Q: The target is a eumetazoan acylphosphatase.

Target sequence: MSLLDKLVRIAVSIIIIDLQYTRLTALEHSLAGWVMNTSHKTVVGQLQGKKASVRLMKKWLKETGSPKSRIDRCKFSNEKTISSLEFSTFTIRK

Starting antibody Fv: VH: QVQLVQSGAEVKKPGASVKVSCKASGYTFEFYAIHWVRQAPGQRLEWMGDILPVLDKTGYNQKFKGRVTITRDTSASTAYMELSSLRSEDTAVYYCARDRPFRLVSWGQGTLVTVSS VL: DIVMTQSPLSLPVTPGEPASISCRSRQSLLDKYYGYLLAWYLQKPGQSPQLLIYKASNRASGVPDRFSGSGSGTDFTLKISRVEAEDVGVYYCFQSFSGPLTFGGGTKLEIK

The two are predicted to dock like this:
């Protein structure tokens, strides 16, 4: 059984990105979690799913987000293996 | 329930520094900014600055001319505000408050800092 | 700094009567993506502030529907349809449109 089939969760911080496009992309990769705006006018959230899917989403966030989404403006933290998803879908928090 | 518990009252002399702590519970600390707001006796609320823990990103009110430093310890779910070069006009109640974008939804109990010679 | 001006400074109200508090900002608080970044807080005697209204008109969780917020541009109003004894305290408007974030001077609501 591949380690890429393990469920993981990570925290994400993005300086500028379209929330709706981010949600749709996360759903396309079968990820659960959430994103929201901050009062610093940035985006934070959590991504949960198979490690392979999280890797694809991380790549997307670094490379194919808005024109101002760059590697130095996209930060991932708190990656850990989890036994079950904590969210049933992927939402935008308001 | 979300709770913000602040450190106790302090008495300081002019020129000293004070560091107030704000321990958070009941939510995922790193994703919500902590703001610091003070209130001198009989005066309005005054915003001092904030920190977004996941980014270690701060914003400051320049009125304090670099005298304020806001930090966090994510493993302890705690934010700190340090005010240096204290003056008598810094006598106030200092509050921390949890941000939920563009609104402060939970407030600490306040910490009285008295600056007197 | 965005100066926030409240009126009146003191507001004595008979229980059961309506109350209205005005807040004016020196510049528009309309953000293209986030709406009007104006909030209202109540500080009851001896207590920390508590949120009543955010984004000009949204009531915070647990806030009675006798509280309502309205306004646009630079002029904002908090209304209490029927004042109760528990509403006593100082009301502050607050802008989060641009740093430094600023509060109004406060309106002290009292029961007469």
């Amino acid at each position: 059984m591949s380690l890429l089939d393990k469920l993981v969760r990570i925290a994400v911080s993005i300086i500028i990105i379209d929330l709706q496009y981010t949600r749709l992309t996360a759903l396309e990769h079968s990820l659960a979690g959430w994103v929201m705006n901050t009062s610093h006018k940035t985006v934070v959230g959590q991504l949960q799913g198979k490690k392979a899917s999280v890797r694809l989403m991380k790549k997307w966030l670094k490379e194919t987000g808005s024109p101002k989404s760059r590697i130095d403006r996209c930060k991932f933290s708190n990656e850990k293996t989890i036994s079950s998803l904590e969210f049933s879908t992927f939402t935008i928090r308001k | 329930q979300v709770q913000l518990v602040q450190s106790g009252a302090e008495v300081k002399k002019p020129g000293a520094s004070v560091k107030v702590s704000c321990k958070a519970s009941g939510y995922t600390f790193e994703f919500y900014a902590i703001h610091w707001v003070r209130q001198a006796p009989g005066q309005r609320l005054e915003w001092m600055g904030d920190i977004l823990p996941v980014l270690d990103k701060t914003g400051y009110n320049q009125k304090f001319k670099g005298r304020v430093t806001i930090t966090r310890d994510t493993s302890a779910s705690t934010a700190y505000m340090e005010l240096s070069s204290l003056r008598s006009e810094d006598t106030a109640v200092y509050y921390c408050a949890r941000d939920r974008p563009f609104r402060l939804v939970s407030w600490g109990q306040g910490t009285l800092v008295t600056v007197s010679s | 700094d965005i100066v926030m001006t409240q009126s009146p400074l003191s507001l004595p109200v008979t229980p059961g009567e309506p109350a209205s508090i005005s807040c004016r900002s020196r510049q528009s608080l309309l953000d293209k993506y986030y709406g009007y970044l104006l909030a209202w807080y109540l500080q009851k005697p001896g207590q920390s502030p508590q949120l009543l209204i955010y984004k000009a008109s949204n009531r915070a969780s647990g806030v009675p529907d006798r509280f309502s917020g309205s306004g646009s541009g630079t002029d904002f109003t908090l209304k209490i349809s029927r004042v109760e004894a528990e509403d006593v305290g100082v009301y502050y408007c607050f802008q989060s449109f641009s740093g430094p974030l600023t509060f109004g001077g406060g309106t002290k609501l009292e029961i007469k």

Every structure and binding outcome here comes from computation rather than experiment.

With each chain numbered sequentially, what does VH F31D + VH K57E + VL P100V do?

A: Predicted binding is improved, and this variant becomes the incumbent. In CDR-H1, VH Phe31 lay against target Ala11, Trp34, Val44 and Gln46. The pose shifts, and VH Asp31 keeps Trp34 while forming salt bridges with target Arg9 and Arg93. VH Glu57 gives up the lysine's contact with target His40, and VL position 100 has no stable contact either way. Charge pairing plausibly helps, but the three edits are not separated here.

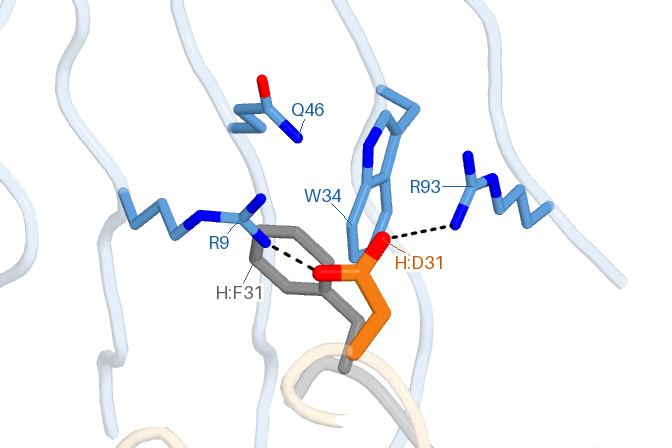
VH F31D, with the old binder overlaid on the new pose, shows the old side chain in gray, the new in orange, and target Arg9, Trp34, Gln46 and Arg93 in blue. Dashes in these pictures mark polar contacts in a single prediction; the text follows the consensus of the predictions, so the two can differ.

Q: What about VH Y32Q + VH D99T + VH P101T?

A: Predicted affinity falls sharply. In the incumbent, VH Tyr32 touches target Met36 and hydrogen-bonds to Arg93. In CDR-H3, VH Asp99 bonds to target Ser39, and VH Pro101 rests on target Met36 and Asn37. The variant cannot be placed reliably, and no single edit can be blamed.

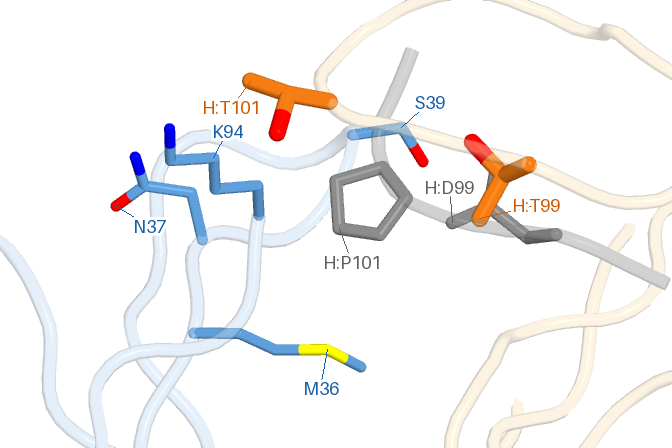
VH P101T + VH D99T are shown with target Met36, Asn37, Ser39 and Lys94.

Q: And VH V54T, in CDR-H2?

A: Predicted binding is reduced. VH Val54 leans on target Arg9, whereas threonine touches target Ala11, makes a backbone hydrogen bond with Ser77 and bonds to Asn78. Contacts also appear elsewhere, so the contacts do not readily explain the decline.

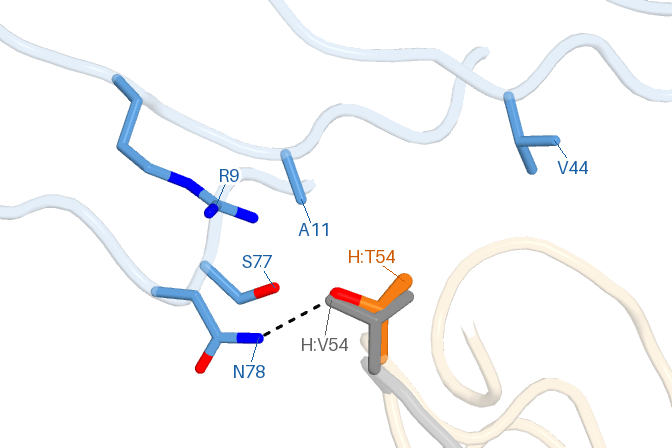
VH V54T is shown with target Arg9, Ala11, Val44, Ser77 and Asn78.

Q: How does VH T28Q + VH R103W + VL Y33W fare?

A: Predicted binding is greatly reduced, and no dependable pose emerges. VH Thr28 had no lasting contact, but VH Arg103 bonded to the backbone of target Lys94, and VL Tyr33 lay on target Ile16. Either tryptophan might fit poorly, though neither is tested alone.

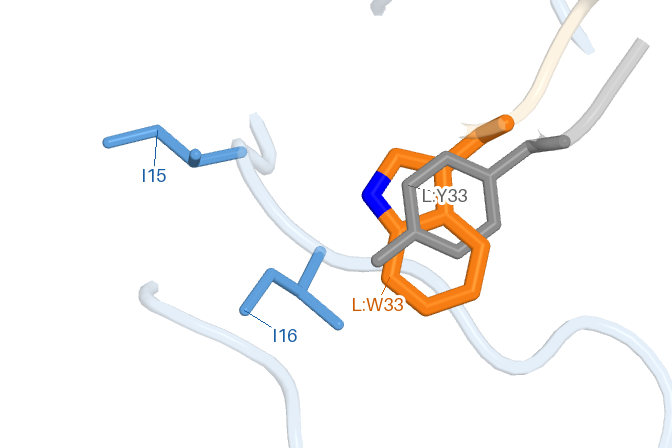
VL Y33W appears beside target Ile15 and Ile16.

Q: What happens with VH D31N?

A: Predicted affinity falls steeply. Asparagine is about the size of aspartate but lacks the charge that pairs with target Arg9 and Arg93, and the complex has no trustworthy model. This suggests that the negative charge itself matters.

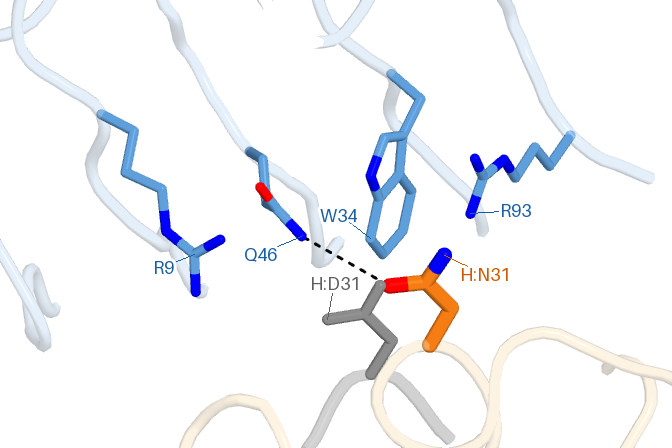
VH D31N is drawn with target Arg9, Trp34, Gln46 and Arg93.

Q: And VH Y32W?

A: It reduces predicted binding. Tryptophan still covers target Met36 but only rests against Arg93, where tyrosine made a hydrogen bond. VH Glu30 also loses its bond to target Asn78. Added packing by VH Leu55 and Pro101 apparently fails to compensate.

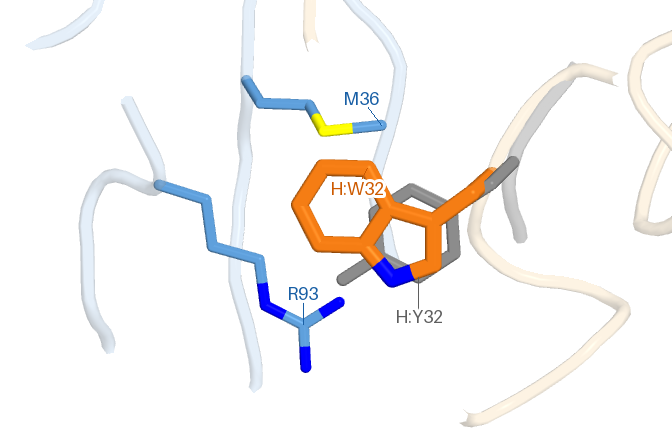
VH Y32W appears with target Met36 and Arg93.

Q: What does VH F102T do in CDR-H3?

A: Predicted affinity falls a long way. VH Phe102 lies against target Ser39 and Lys41 and makes a backbone hydrogen bond with Ser39. The threonine variant has no reliable pose; a short, branched side chain probably cannot replace the ring's broad surface.

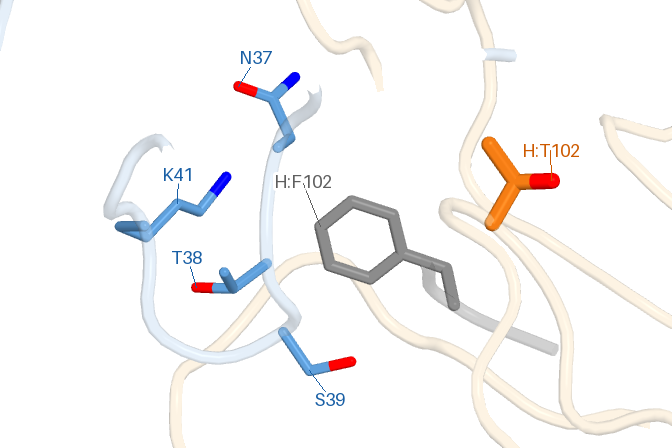
VH F102T is shown with target Asn37, Thr38, Ser39 and Lys41.

Q: How about VL Y34V, in CDR-L1?

A: Predicted binding is reduced. VL Tyr34 spans target Ile16, Asn37 and Lys41, while valine only grazes Asn37. VH Phe102 and VL Leu37 pick up contacts with target Asn37 and Lys41 respectively, but the ring's reach seems hard to replace.

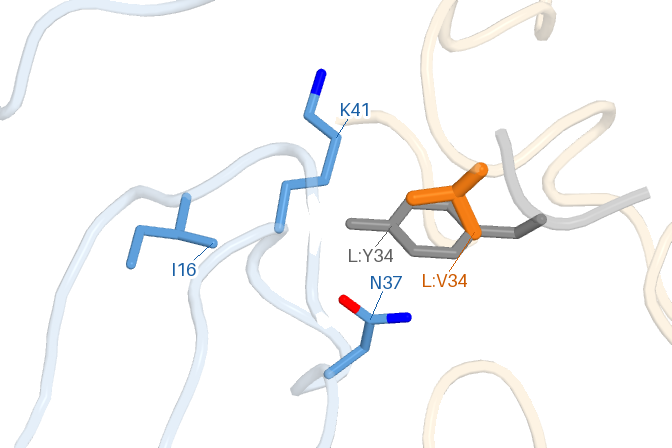
VL Y34V is drawn beside target Ile16, Asn37 and Lys41.

Q: And VH D31I?

A: There is a large fall in predicted affinity, with no convincing placement on the target. Isoleucine could in principle lie against target Trp34, but it cannot form salt bridges. As with asparagine, the missing charge is the likely cause.

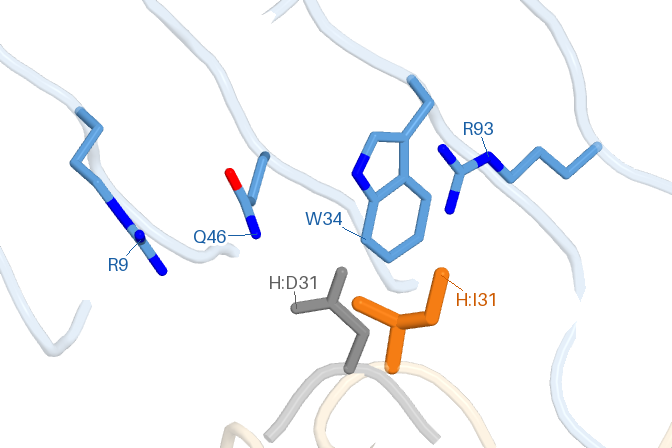
VH D31I appears among target Arg9, Trp34, Gln46 and Arg93.

Q: What comes of VH F102Y?

A: Predicted affinity falls. Tyrosine keeps the backbone bond with target Ser39, touches Asn37 and Thr38, and bonds to the Thr38 backbone. However, it leaves target Lys41, and VH Glu30 loses its bond to target Asn78. The hydroxyl may draw the ring into a less useful position.

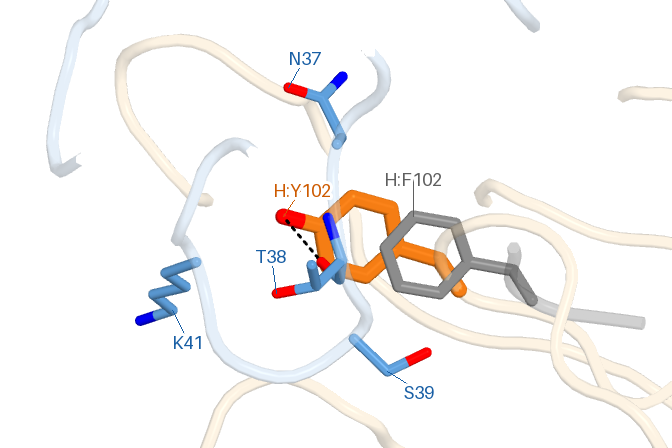
VH F102Y is shown with target Asn37, Thr38, Ser39 and Lys41.

Q: What about VH G59Y, in CDR-H2?

A: Predicted affinity rises, making this the new incumbent. Glycine had no persistent contact, whereas VH Tyr59 settles against target His40, a loop residue that VH Asp50 engages from the start. An aromatic ring suits histidine's flat side chain and probably fills unused space. VH Val54, Leu55 and Pro101 also gain contacts with target Ala11, Ser13 and Lys94, respectively.

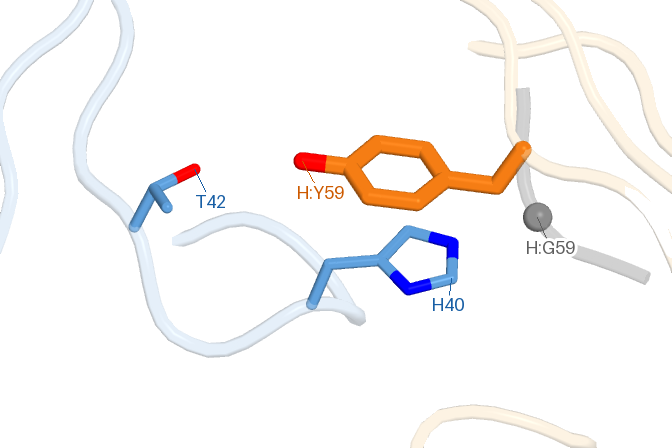
VH G59Y is drawn with target His40 and Thr42.

Q: How does VH Y32F compare with that incumbent?

A: Predicted binding is reduced. Here VH Tyr32 rests on target Met36 and Arg93, and phenylalanine retains only Met36. Together with the tryptophan result, this suggests that the site prefers tyrosine's particular combination of ring and hydroxyl.

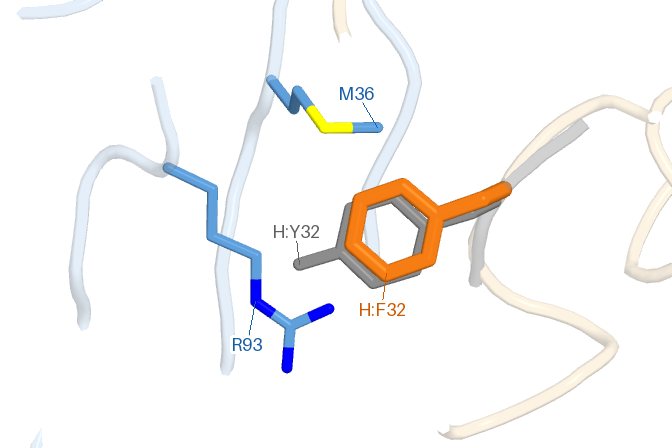
VH Y32F appears beside target Met36 and Arg93.

Q: And VH Y32I + VL D31T + VL Y34E?

A: Predicted binding is much reduced. VH Ile32 loses hold of target Met36 and Arg93, and VL Thr31 gives up the aspartate's salt bridge to target Lys41. VL Glu34 hydrogen-bonds to target Asn37 but lacks the tyrosine's packing on Asn37 and Lys41. Any of these losses could contribute.

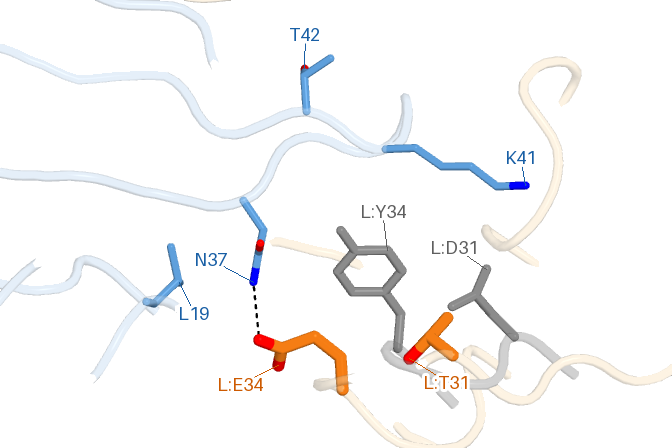
VL Y34E + VL D31T are shown with target Leu19, Asn37, Lys41 and Thr42.

Q: What does VL S96R do in CDR-L3?

A: Predicted affinity falls markedly. VL Ser96 only brushes target Ser39 and Lys41. Arginine gains a hydrogen bond to Ser39, but VH Phe102 loses its contact with Lys41. A long, positive side chain may be unwelcome so near that lysine.

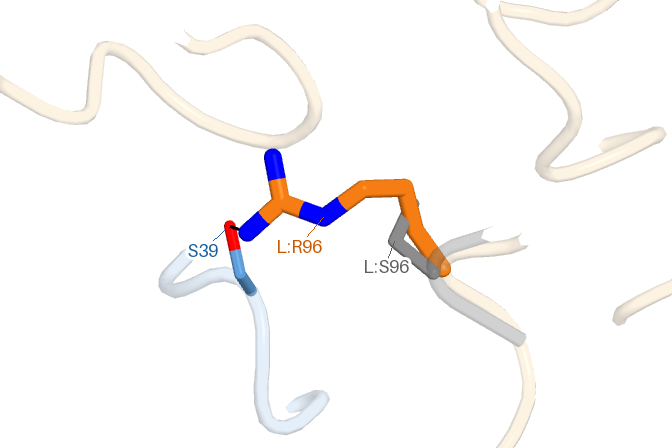
VL S96R is drawn next to target Ser39.

Q: How about VH P101G?

A: Predicted binding is essentially unchanged, and the incumbent stays. Proline sits against target Met36, Asn37 and Lys94, while glycine just skims Asn37, Thr38 and Ser39. Meanwhile VH Asp99 gains a bond to the target Ser39 backbone and VH Phe102 reaches target Asn37, which may offset the lost packing.

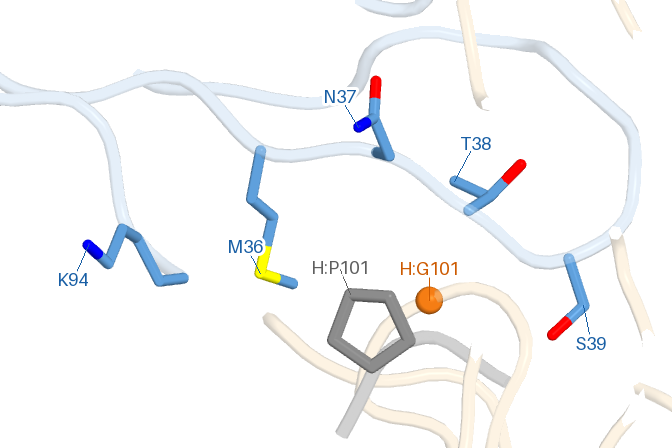
VH P101G appears with target Met36, Asn37, Thr38, Ser39 and Lys94.

Q: And VH F102S?

A: This edit reduces predicted binding. Serine preserves the backbone bond with target Ser39 but loses the ring's packing against Thr38, Ser39 and Lys41. VH Pro101 also parts from target Lys94. The phenyl ring therefore seems to contribute beyond the backbone bond.

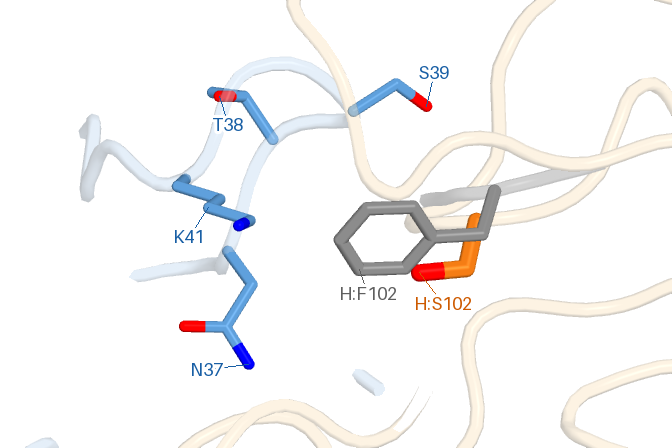
VH F102S is shown with target Asn37, Thr38, Ser39 and Lys41.

Q: What happens with VH P101W?

A: Predicted affinity falls heavily. Tryptophan bonds to target Asn37 and touches Asn37 and Lys94, but leaves Met36. Although other binder residues gain contacts, VH Phe102 loses its backbone bond with target Ser39. Since glycine is tolerated, bulk here probably pushes CDR-H3 out of position.

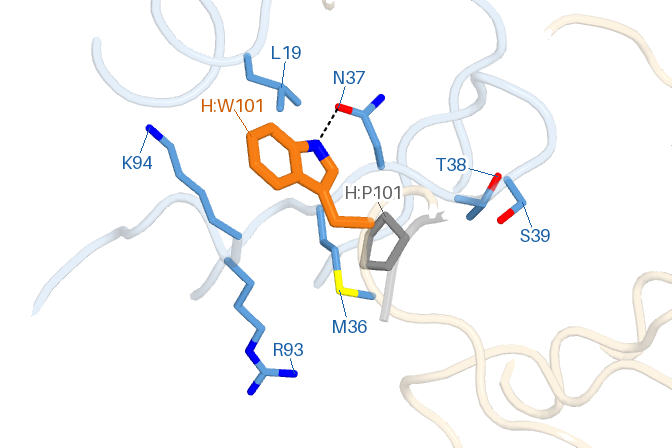
VH P101W is drawn with target residues including Met36, Asn37, Ser39 and Lys94.

Q: What about VL S96W?

A: Predicted binding is improved, and the variant takes over as incumbent. Tryptophan lies against target Ser39, which serine hardly reached, although VH Phe102 loses contact with target Thr38. There is evidently room for a large side chain, so arginine's problem was more likely charge or shape than size.

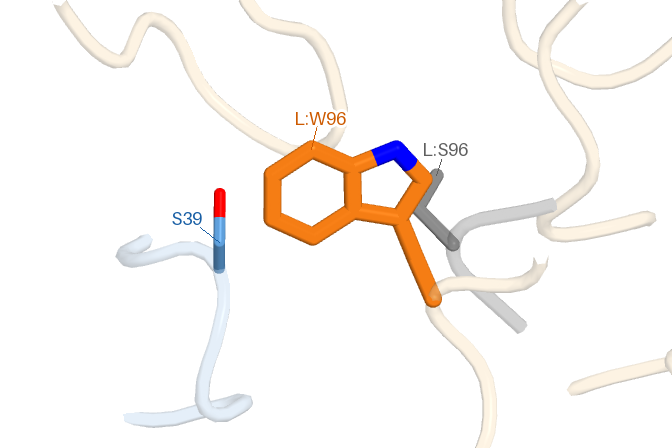
VL S96W appears next to target Ser39.

Q: Which design is best overall?

A: It is the one carrying VH F31D + VH K57E + VH G59Y + VL S96W + VL P100V. Its predicted binding is greatly improved over the start, with moderate confidence in the modelled interface.

Final sequence: VH: QVQLVQSGAEVKKPGASVKVSCKASGYTFEDYAIHWVRQAPGQRLEWMGDILPVLDETYYNQKFKGRVTITRDTSASTAYMELSSLRSEDTAVYYCARDRPFRLVSWGQGTLVTVSS VL: DIVMTQSPLSLPVTPGEPASISCRSRQSLLDKYYGYLLAWYLQKPGQSPQLLIYKASNRASGVPDRFSGSGSGTDFTLKISRVEAEDVGVYYCFQWFSGVLTFGGGTKLEIK

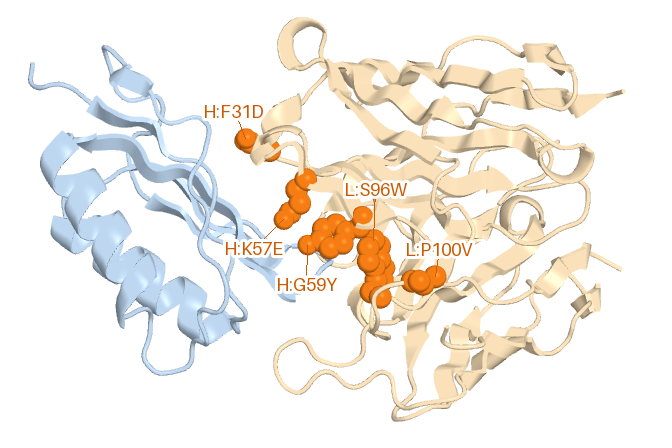
The whole final complex shows the target in pale blue, the binder in pale orange and the side chains that differ from the start as orange spheres.

Q: What does this target want from a binder?

A: The predictions favor a negative charge at VH position 31, where aspartate meets target Trp34 and Arg93 in the final model, and tyrosine at VH position 32, over target Met36.

Along target Asn37 to Lys41, they favor aromatic packing: VH Tyr59 on His40, VH Phe102 on Ser39 and Lys41, VL Trp96 on Ser39, and VL Tyr34 on Asn37 and Lys41. Polar contacts accompany these rings, from VH Asp50 to target His40, VH Asp99 to Ser39, VL Asp31 to Lys41 and VH Arg103 to the Lys94 backbone, though none of these four is edited alone.

The predictions disfavor neutralizing VH Asp31, replacing the rings of VH Tyr32, VH Phe102 or VL Tyr34, and introducing threonine at VH position 54, bulk at VH position 101 or arginine at VL position 96. Several variants gain a hydrogen bond yet lose predicted affinity, so a new bond needs weighing against the contacts it displaces.